The surface this nanobody covers on a bacterial globin domain-containing protein is mostly helical, with a short loop between the helical stretches. Methionine, leucine, isoleucine and tyrosine side chains lie there among acidic and basic residues. All structures and binding effects described here come from computation, and none is an experimental observation.

Target sequence: MSNQAECDLALFQASLQRATGDPAFYDLFYQRFIESSPNIARVFQNRDMVQLKKKLAITLEMVADTAEGKPGLMMYLEMLGKIHQRLEIKGAYFNGWRDALLETVAETDPDLDEATRQAWRQVIDDVTTRMLQG

Starting nanobody: EVQLVESGGGVVQPGGSLRLSCAASGSSIRDNDMAWYRQAPGKQRELVALILYNGLSDSADSVKGRFTISRVNAKDTVYLQMNSLRPEDTALYYCYMIEPTDDRYRQYWGQGTLVTVSS

This is the structural model for those sequences.
């Protein structure tokens, strides 16, 4: 792992802990994600929001573990992306998800700076690109 | 303690079928994503099929149309139906479970069941 990659991972991990430590984080994320398009709002109608928040928390931990280089999890994330694309929820779904996440981090991480924002973009864009390929 | 126990492996001829089972104990699978991975000698472990907690599923391109994952939550059991088997499907097949917690997850692996496809 290069020195820059270690620095980016550390910035991402610290920011993730700060943002998700805000008790409003998951509500703010789903509010933004659901508002991102009428099709997404329809998908989440009548869904168990407690379960969805748990799934997001798990996904973020898997993203962090994948960025650390832990093996096996990228295949799971790629297959997860493949399953979602068969629902005809393609680029708009993943772009809305990414944008809602980054905006929510900006509201919930009081120490977010440009270097940390770039670390988030690097980690999240890699994962969403791979999920769209599947 | 959570355990995953695979069964149903064996030796079959090319073109044959097998049904693998994975019985979970120590936890309900109802809220968990479940998968099958396989590892052939000298190769890296690869994901074969994934089924989400809500029943949505898919298979890897290498086995698409031939392998189908399914779940029966009431039995805490996941299956892999393997049809049109080929020698390259010979591998140790592992059951895999992601168990969500409030802010983290746990991964569980079975011990594997051997499938040998030979002429």
């Amino acid at each position: 792992m290069s020195n820059q990659a270690e620095c980016d991972l550390a910035l991402f991990q610290a920011s993730l802990q700060r943002a998700t430590g805000d008790p409003a984080f998951y509500d703010l994320f789903y509010q933004r994600f659901i508002e991102s398009s009428p099709n997404i709002a329809r998908v989440f109608q009548n869904r168990d929001m407690v379960q969805l928040k748990k799934k997001l928390a798990i996904t973020l931990e898997m993203v962090a573990d994948t960025a650390e280089g832990k093996p096996g999890l990228m295949m799971y994330l790629e297959m997860l992306g493949k399953i979602h694309q068969r629902l005809e929820i393609k680029g708009a779904y993943f772009n809305g998800w990414r944008d809602a996440l980054l905006e929510t981090v900006a509201e919930t991480d009081p120490d977010l700076d440009e270097a940390t924002r770039q670390a988030w973009r690097q980690v999240i864009d890699d994962v969403t690109t791979r999920m769209l390929q599947g | 303690e959570v355990q995953l126990v695979e069964s149903g492996g064996g030796v079959v001829q090319p073109g044959g079928s097998l049904r693998l089972s994975c019985a979970a104990s120590g936890s309900s699978i109802r809220d968990n994503d479940m998968a099958w991975y396989r590892q052939a000698p000298g190769k890296q472990r690869e994901l074969v099929a994934l089924i989400l907690y809500n029943g949505l599923s898919d298979s890897a391109d290498s086995v698409k149309g031939r392998f189908t994952i399914s779940r029966v939550n009431a039995k805490d059991t996941v299956y892999l139906q393997m049809n049109s088997l080929r020698p390259e499907d010979t591998a140790l097949y592992y059951c895999y479970m992601i168990e969500p917690t409030d802010d983290r997850y746990r991964q569980y692996w079975g011990q594997g069941t051997l499938v040998t496809v030979s002429s």

Residues are numbered sequentially along each chain, without an antibody numbering scheme. Initially, the binder's CDR2 loop lies against target Met79, Leu80 and Ile83, and its CDR3 loop against target Ile58, Glu61 and Met62. Every mutation is in the binder, and each variant is built on and compared with the reference, the best design up to that point.

With p.Pro100Phe + p.Asp102Gly, both in CDR3, computed binding goes up. Phe100 packs against target Ile58 as proline did, but offers more nonpolar surface. Gly102 grazes target Lys54 and Ile58, and its flexibility may help the loop settle. Elsewhere, binder Asp33 and Leu47 gain packing on target Tyr76, and binder Tyr37 on target Met75, while binder Tyr53 and Leu56 lose contact with target Lys55 and Leu87, respectively. Neither mutation can be credited alone, and the pair enters the reference.

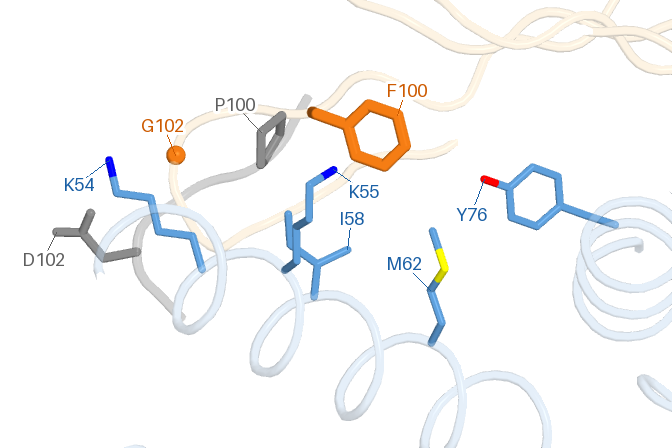
p.Pro100Phe + p.Asp102Gly near target Lys54 and Ile58, with old side chains gray, new ones orange and target residues blue. In every panel, a dashed line is a polar contact in that particular model; the text follows the consensus of the predictions, so the two can differ.

The variant p.Leu52Ile + p.Tyr53Ser + p.Asp58Gly + p.Thr101Arg is expected to enhance affinity. In CDR2, Gly58 gives up aspartate's packing and its salt bridge to target Arg86, and Ile52 touches target Leu80 and Ile83 more lightly than leucine. Positions 53 and 101 have no steady contact before or after. The benefit may be indirect: binder Leu50 now reaches target Leu80, and binder Lys64 no longer sits near the like charge of target Lys82. All four mutations are carried forward.

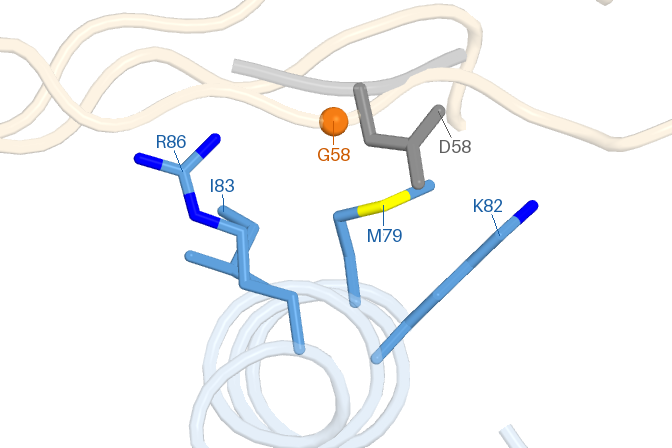
p.Asp58Gly beside target Met79, Lys82, Ile83 and Arg86.

A large predicted loss follows p.Ser59Ile + p.Tyr105Lys. In the reference, CDR3 Tyr105 packs on target Ile58, Glu61, Met62 and Leu73 and hydrogen-bonds to target Asp65. Lysine forms a salt bridge with Asp65 but loses Ile58, suggesting that a charge pair is a poor substitute for the broad ring. Ile59 also loses serine's backbone hydrogen bond with target Lys82. The reference stays.

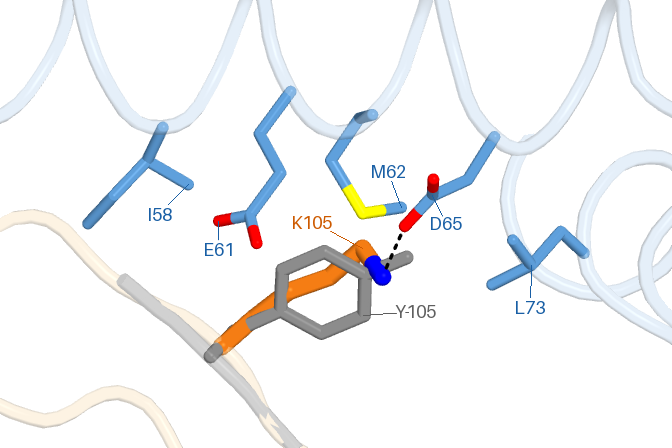
p.Tyr105Lys among target Ile58, Glu61, Met62, Asp65 and Leu73.

For p.Ser57Val + p.Phe100Val + p.Asp103Glu + p.Tyr105Arg, the modelled interaction gets much weaker. No reliable bound arrangement emerges, so the new contacts are unknown. Removing both aromatic rings that cover target Ile58 is a plausible cause, although the other mutations may contribute.

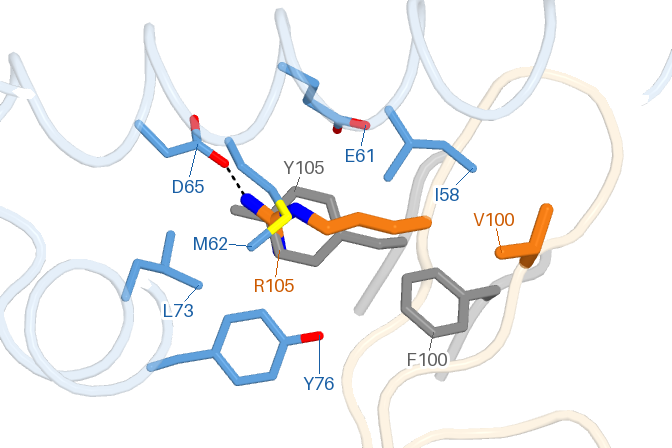
p.Tyr105Arg + p.Phe100Val with target Ile58, Glu61, Met62 and Asp65.

Computed binding goes down sharply with p.Gly102Val + p.Tyr105His. Histidine hydrogen-bonds to target Glu61 and still packs on target Met62, but misses tyrosine's contacts with target Ile58, Leu73 and Asp65. Its smaller ring apparently cannot span the site. Val102 packs on target Lys54, while binder Asp103 loses its own packing there.

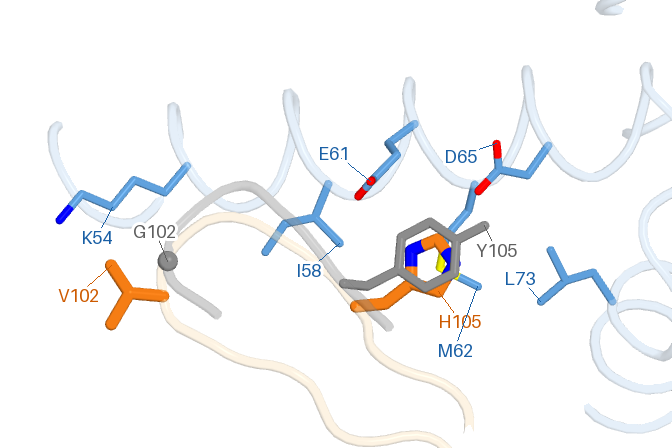
p.Tyr105His + p.Gly102Val with target Lys54, Ile58, Glu61 and Asp65.

The pair p.Ile98Leu + p.Asp103Phe is expected to reduce affinity. In CDR3, Leu98 keeps isoleucine's partners, target Met62 and Tyr76, and Phe103 extends packing from target Lys54 to Lys53 and Ala57. However, binder Tyr37 loses target Met75 and binder Leu50 loses target Leu80. Added contact at the edge may come at the expense of the central fit.

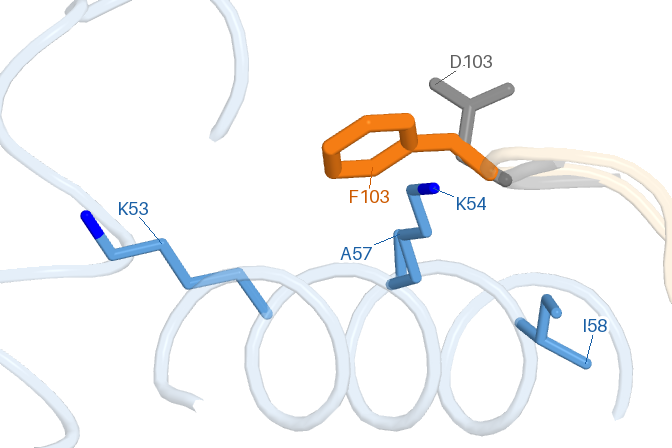
p.Asp103Phe beside target Lys53, Lys54 and Ala57.

With p.Met34Ile + p.Asn54Thr + p.Ser57Thr + p.Arg104Ser, predicted affinity is essentially unchanged. Binder positions 34 and 54 make no steady contact in either form. Ser104 replaces arginine's packing and salt bridge at target Glu61 with a hydrogen bond, and Thr57 adds a backbone hydrogen bond with target Arg86. The salt bridge is either dispensable or compensated, and the reference is retained.

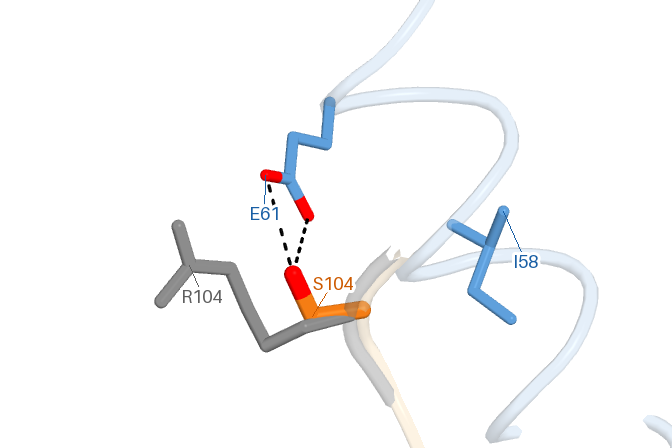
p.Arg104Ser near target Ile58 and Glu61.

Under p.Ile52Tyr + p.Asp103Leu, the modelled interaction becomes far weaker. Tyr52 packs on target Leu80 and Ile83, which isoleucine only brushed, but binder Leu50 loses Leu80, perhaps displaced by the bulky ring. Leu103 adds target Ala57 to the contact with Lys54. Both new side chains touch more of the target, so the contacts do not readily explain the size of the loss.

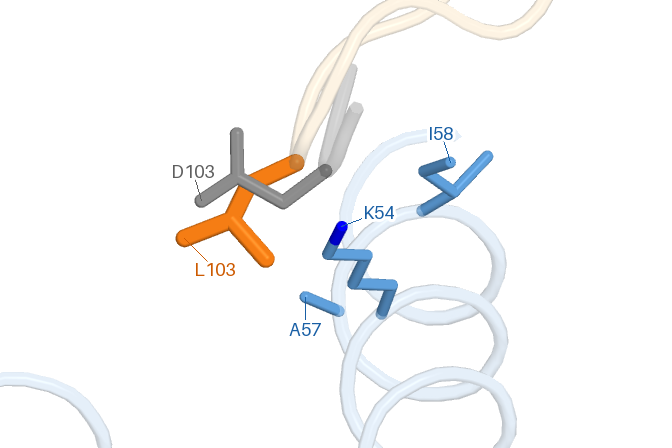
p.Asp103Leu beside target Lys54, Ala57 and Ile58.

The combination p.Arg30Ser + p.Asn54Thr + p.Glu99Asp + p.Arg104Ser leaves computed binding about level. The first three positions have no steady hold on the target before or after. Ser104 again trades the salt bridge to target Glu61 for a hydrogen bond, this time without Thr57, which strengthens the inference that a neutral polar group suffices.

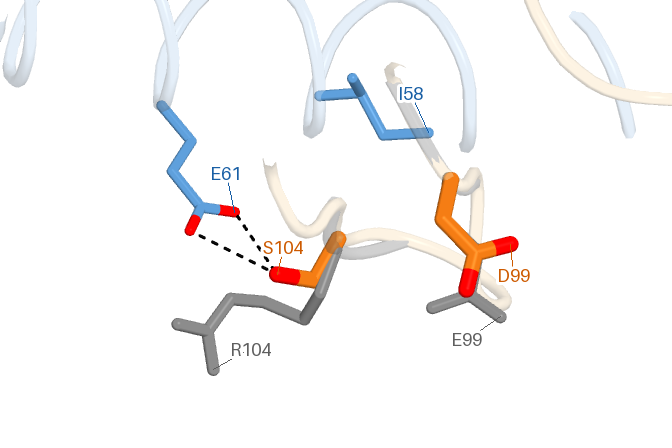
p.Arg104Ser + p.Glu99Asp near target Ile58 and Glu61.

From p.Phe100Leu + p.Asp103Ser comes a predicted loss. Leu100 still packs on target Ile58, though with less surface than the ring. Ser103 exchanges aspartate's packing on target Lys54 for glancing contacts along that helix, and binder Tyr37 loses target Met75. Either smaller side chain could loosen the fit.

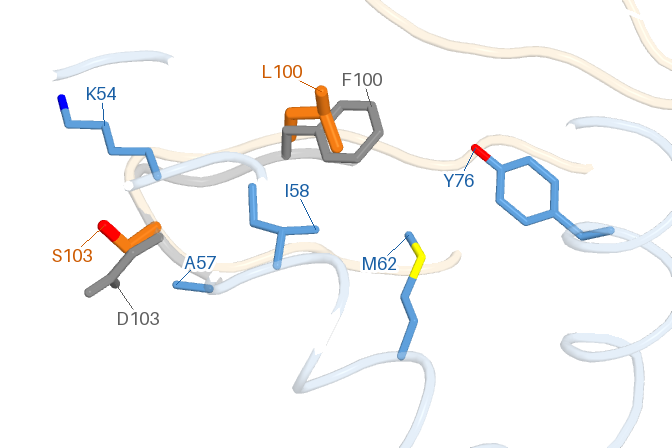
p.Asp103Ser + p.Phe100Leu with target Lys54, Ala57 and Ile58.

The variant p.Asp33Gln + p.Gly58Leu + p.Ile98Val + p.Tyr105Glu is expected to reduce affinity greatly. The model cannot place it on the target with confidence. In the reference, CDR1 Asp33 hydrogen-bonds to target Tyr76 and binder Ile98 packs on the same ring, so both contacts are at risk. Glu105 would also bring a negative charge toward target Glu61 and Asp65.

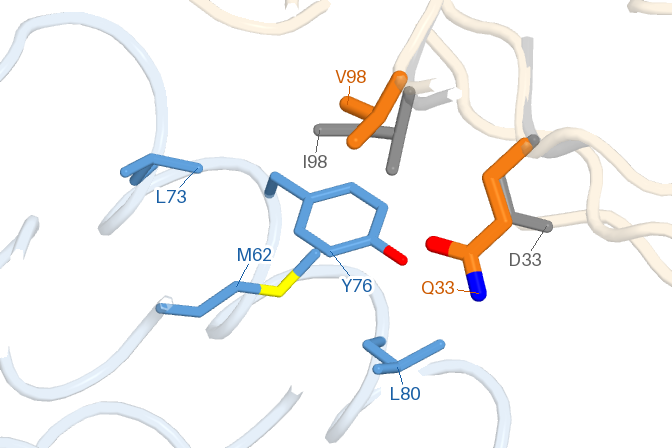
p.Asp33Gln + p.Ile98Val, laid onto the reference pose, with target Met62 and Tyr76.

With p.Arg30Ser + p.Met34Val + p.Asp103Pro + p.Arg104Ser, computed binding goes down. Positions 30 and 34 remain without steady contacts, and Ser104 hydrogen-bonds to target Glu61. Pro103 only skims target Lys54, where aspartate packed. Since both serines were tolerated earlier, suspicion falls on proline's rigid backbone, although an effect of Val34 on the binder's fold is not excluded.

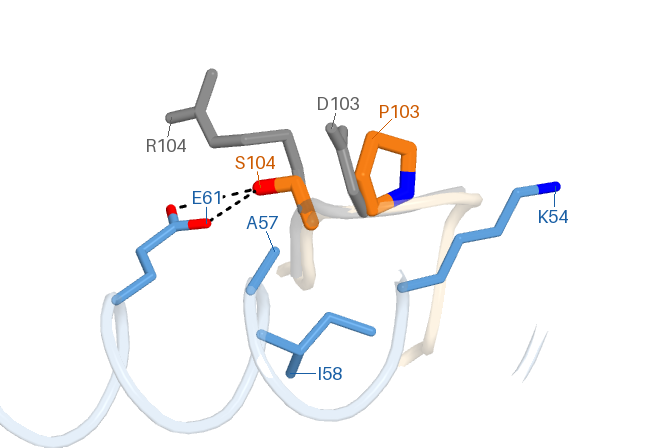
p.Asp103Pro + p.Arg104Ser with target Lys54, Ala57 and Glu61.

The modelled interaction weakens greatly for p.Leu50Val + p.Ile98Leu + p.Gly102Thr + p.Tyr105Arg. Arg105 forms a salt bridge with target Asp65 but loses target Leu73. The shorter Val50 misses target Leu80, Leu98 shifts from target Met62 to Ile58, and Thr102 makes only light contact, like glycine. Binder Tyr37 also loses its hydrogen bond to the backbone of target Gly72 and its packing on Met75. New contacts with target Gln51 and Lys55 apparently cannot offset this eroded center.

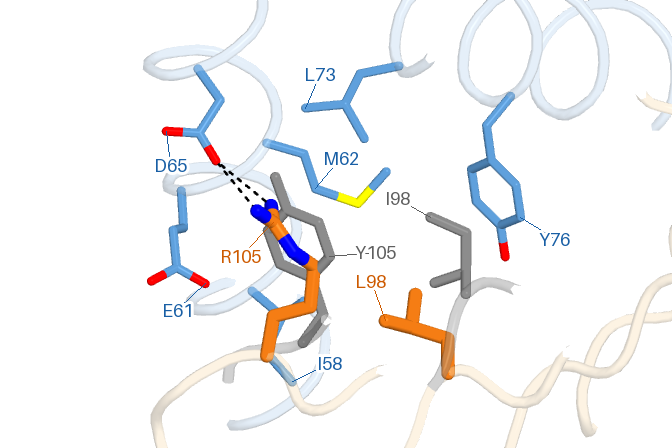
p.Tyr105Arg + p.Ile98Leu among target Ile58, Met62, Asp65, Leu73 and Tyr76.

Predicted affinity holds roughly steady with p.Gly58Ala + p.Ser59Val + p.Asp103Thr + p.Arg104Thr. Ala58 packs on target Met79, Lys82 and Ile83, and Val59 keeps the backbone hydrogen bond with Lys82. Thr103 preserves packing on target Lys54, while Thr104 hydrogen-bonds to target Glu61 in place of the salt bridge. These compact residues seem to maintain the fit without improving it, and none is carried forward.

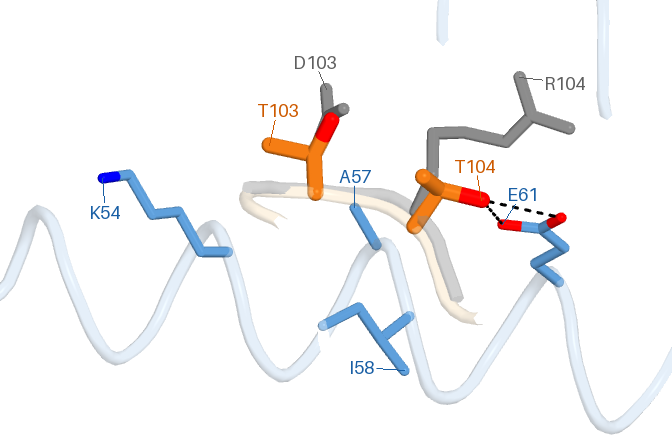
p.Asp103Thr + p.Arg104Thr with target Lys54, Ala57 and Glu61.

Introducing p.Ile52Glu + p.Gly102Asp brings a predicted loss. Glu52 gains a salt bridge to target Lys55 and a hydrogen bond to target His84, but its carboxylate may be costly to strip of water beside target Leu80. Asp102, a return to the starting residue, loses glycine's light contacts with target Lys54 and Ile58. Either mutation could be responsible.

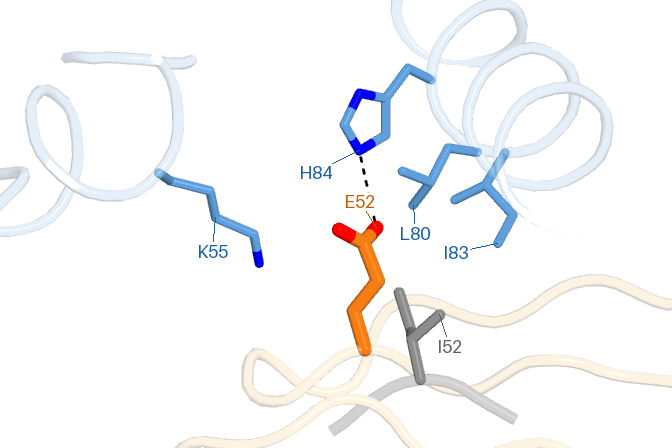
p.Ile52Glu among target Lys55, Leu80, Ile83 and His84.

For p.Ile98Leu + p.Gln107Glu, the modelled interaction gets weaker. Glu107 loses glutamine's packing on target Leu73, a nonpolar partner ill suited to a charge. Leu98 retains target Met62 and Tyr76, and binder Phe100 gains Met62, but binder Leu50 loses target Leu80 and binder Arg104 stops packing on target Glu61. Leucine's different branching may subtly reseat the binder.

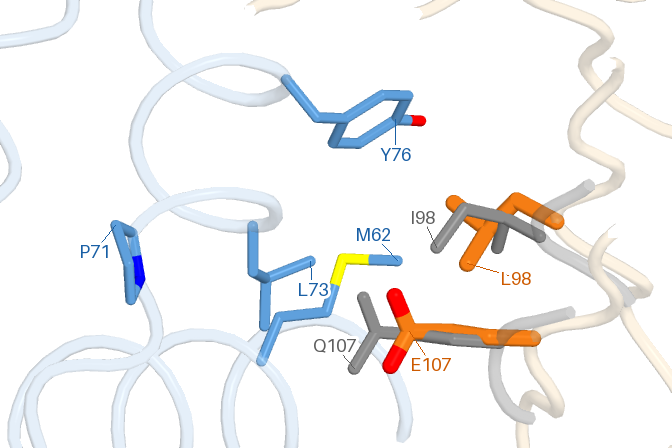
p.Ile98Leu + p.Gln107Glu with target Met62, Leu73 and Tyr76.

Computed binding falls steeply with p.Ser57Val + p.Tyr96Phe + p.Arg104Lys + p.Tyr105Asp. No dependable pose is found. Binder Ser57 and Tyr96 make only marginal contacts in the reference, and Lys104 conserves charge. The likeliest cause is Asp105, which removes the ring and would face the acidic target residues Glu61 and Asp65.

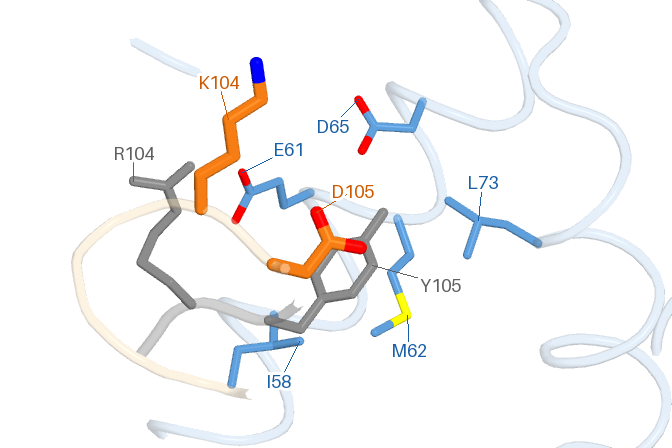
p.Tyr105Asp + p.Arg104Lys with target Ile58, Glu61, Met62 and Asp65.

The best design overall is therefore the reference carrying p.Leu52Ile + p.Tyr53Ser + p.Asp58Gly + p.Pro100Phe + p.Thr101Arg + p.Asp102Gly. It represents a large predicted gain over the start, with moderate confidence in the modelled interface.

Final nanobody: EVQLVESGGGVVQPGGSLRLSCAASGSSIRDNDMAWYRQAPGKQRELVALIISNGLSGSADSVKGRFTISRVNAKDTVYLQMNSLRPEDTALYYCYMIEFRGDRYRQYWGQGTLVTVSS

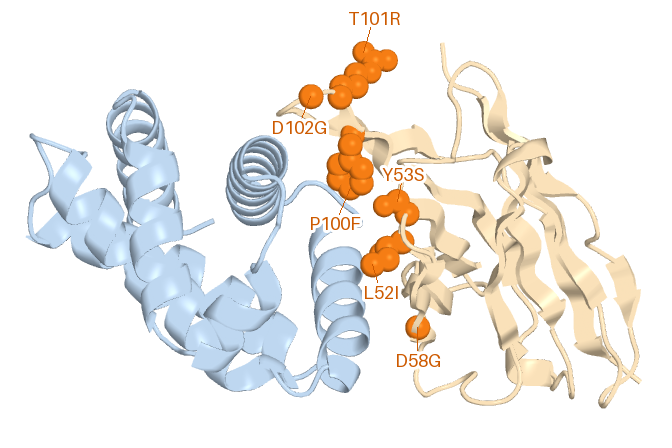
The whole final complex, with the target pale blue, the binder pale orange and side chains that differ from the start as orange spheres.

The predictions favor a binder that covers this target's nonpolar residues with closely fitted side chains. The clearest preference is for tyrosine at binder position 105, spanning target Ile58, Met62 and Leu73 while hydrogen-bonding to Asp65. Every variant replacing it shows a large predicted loss, although each carries other mutations too. Beside it, the favored binder residues are aromatic Phe100 on target Ile58, branched Ile98 on target Met62 and Tyr76, and neutral Gln107 on target Leu73. Binder Leu47 and Leu50 cover the target stretch from Met75 to Ile83, supported by hydrogen bonds from binder Asp33 to target Tyr76 and from binder Tyr37 to target Gly72, and by a salt bridge from binder Asp61 to target Lys82.

Around this center, the predictions favor glycine at binder position 102, glycine or alanine at 58, and aspartate or threonine at 103, while 104 accepts arginine, serine or threonine. They argue against a bulky ring or acid at 52, large hydrophobic residues or proline at 103, and any trade of central packing for a new salt bridge or extra contact at the edge.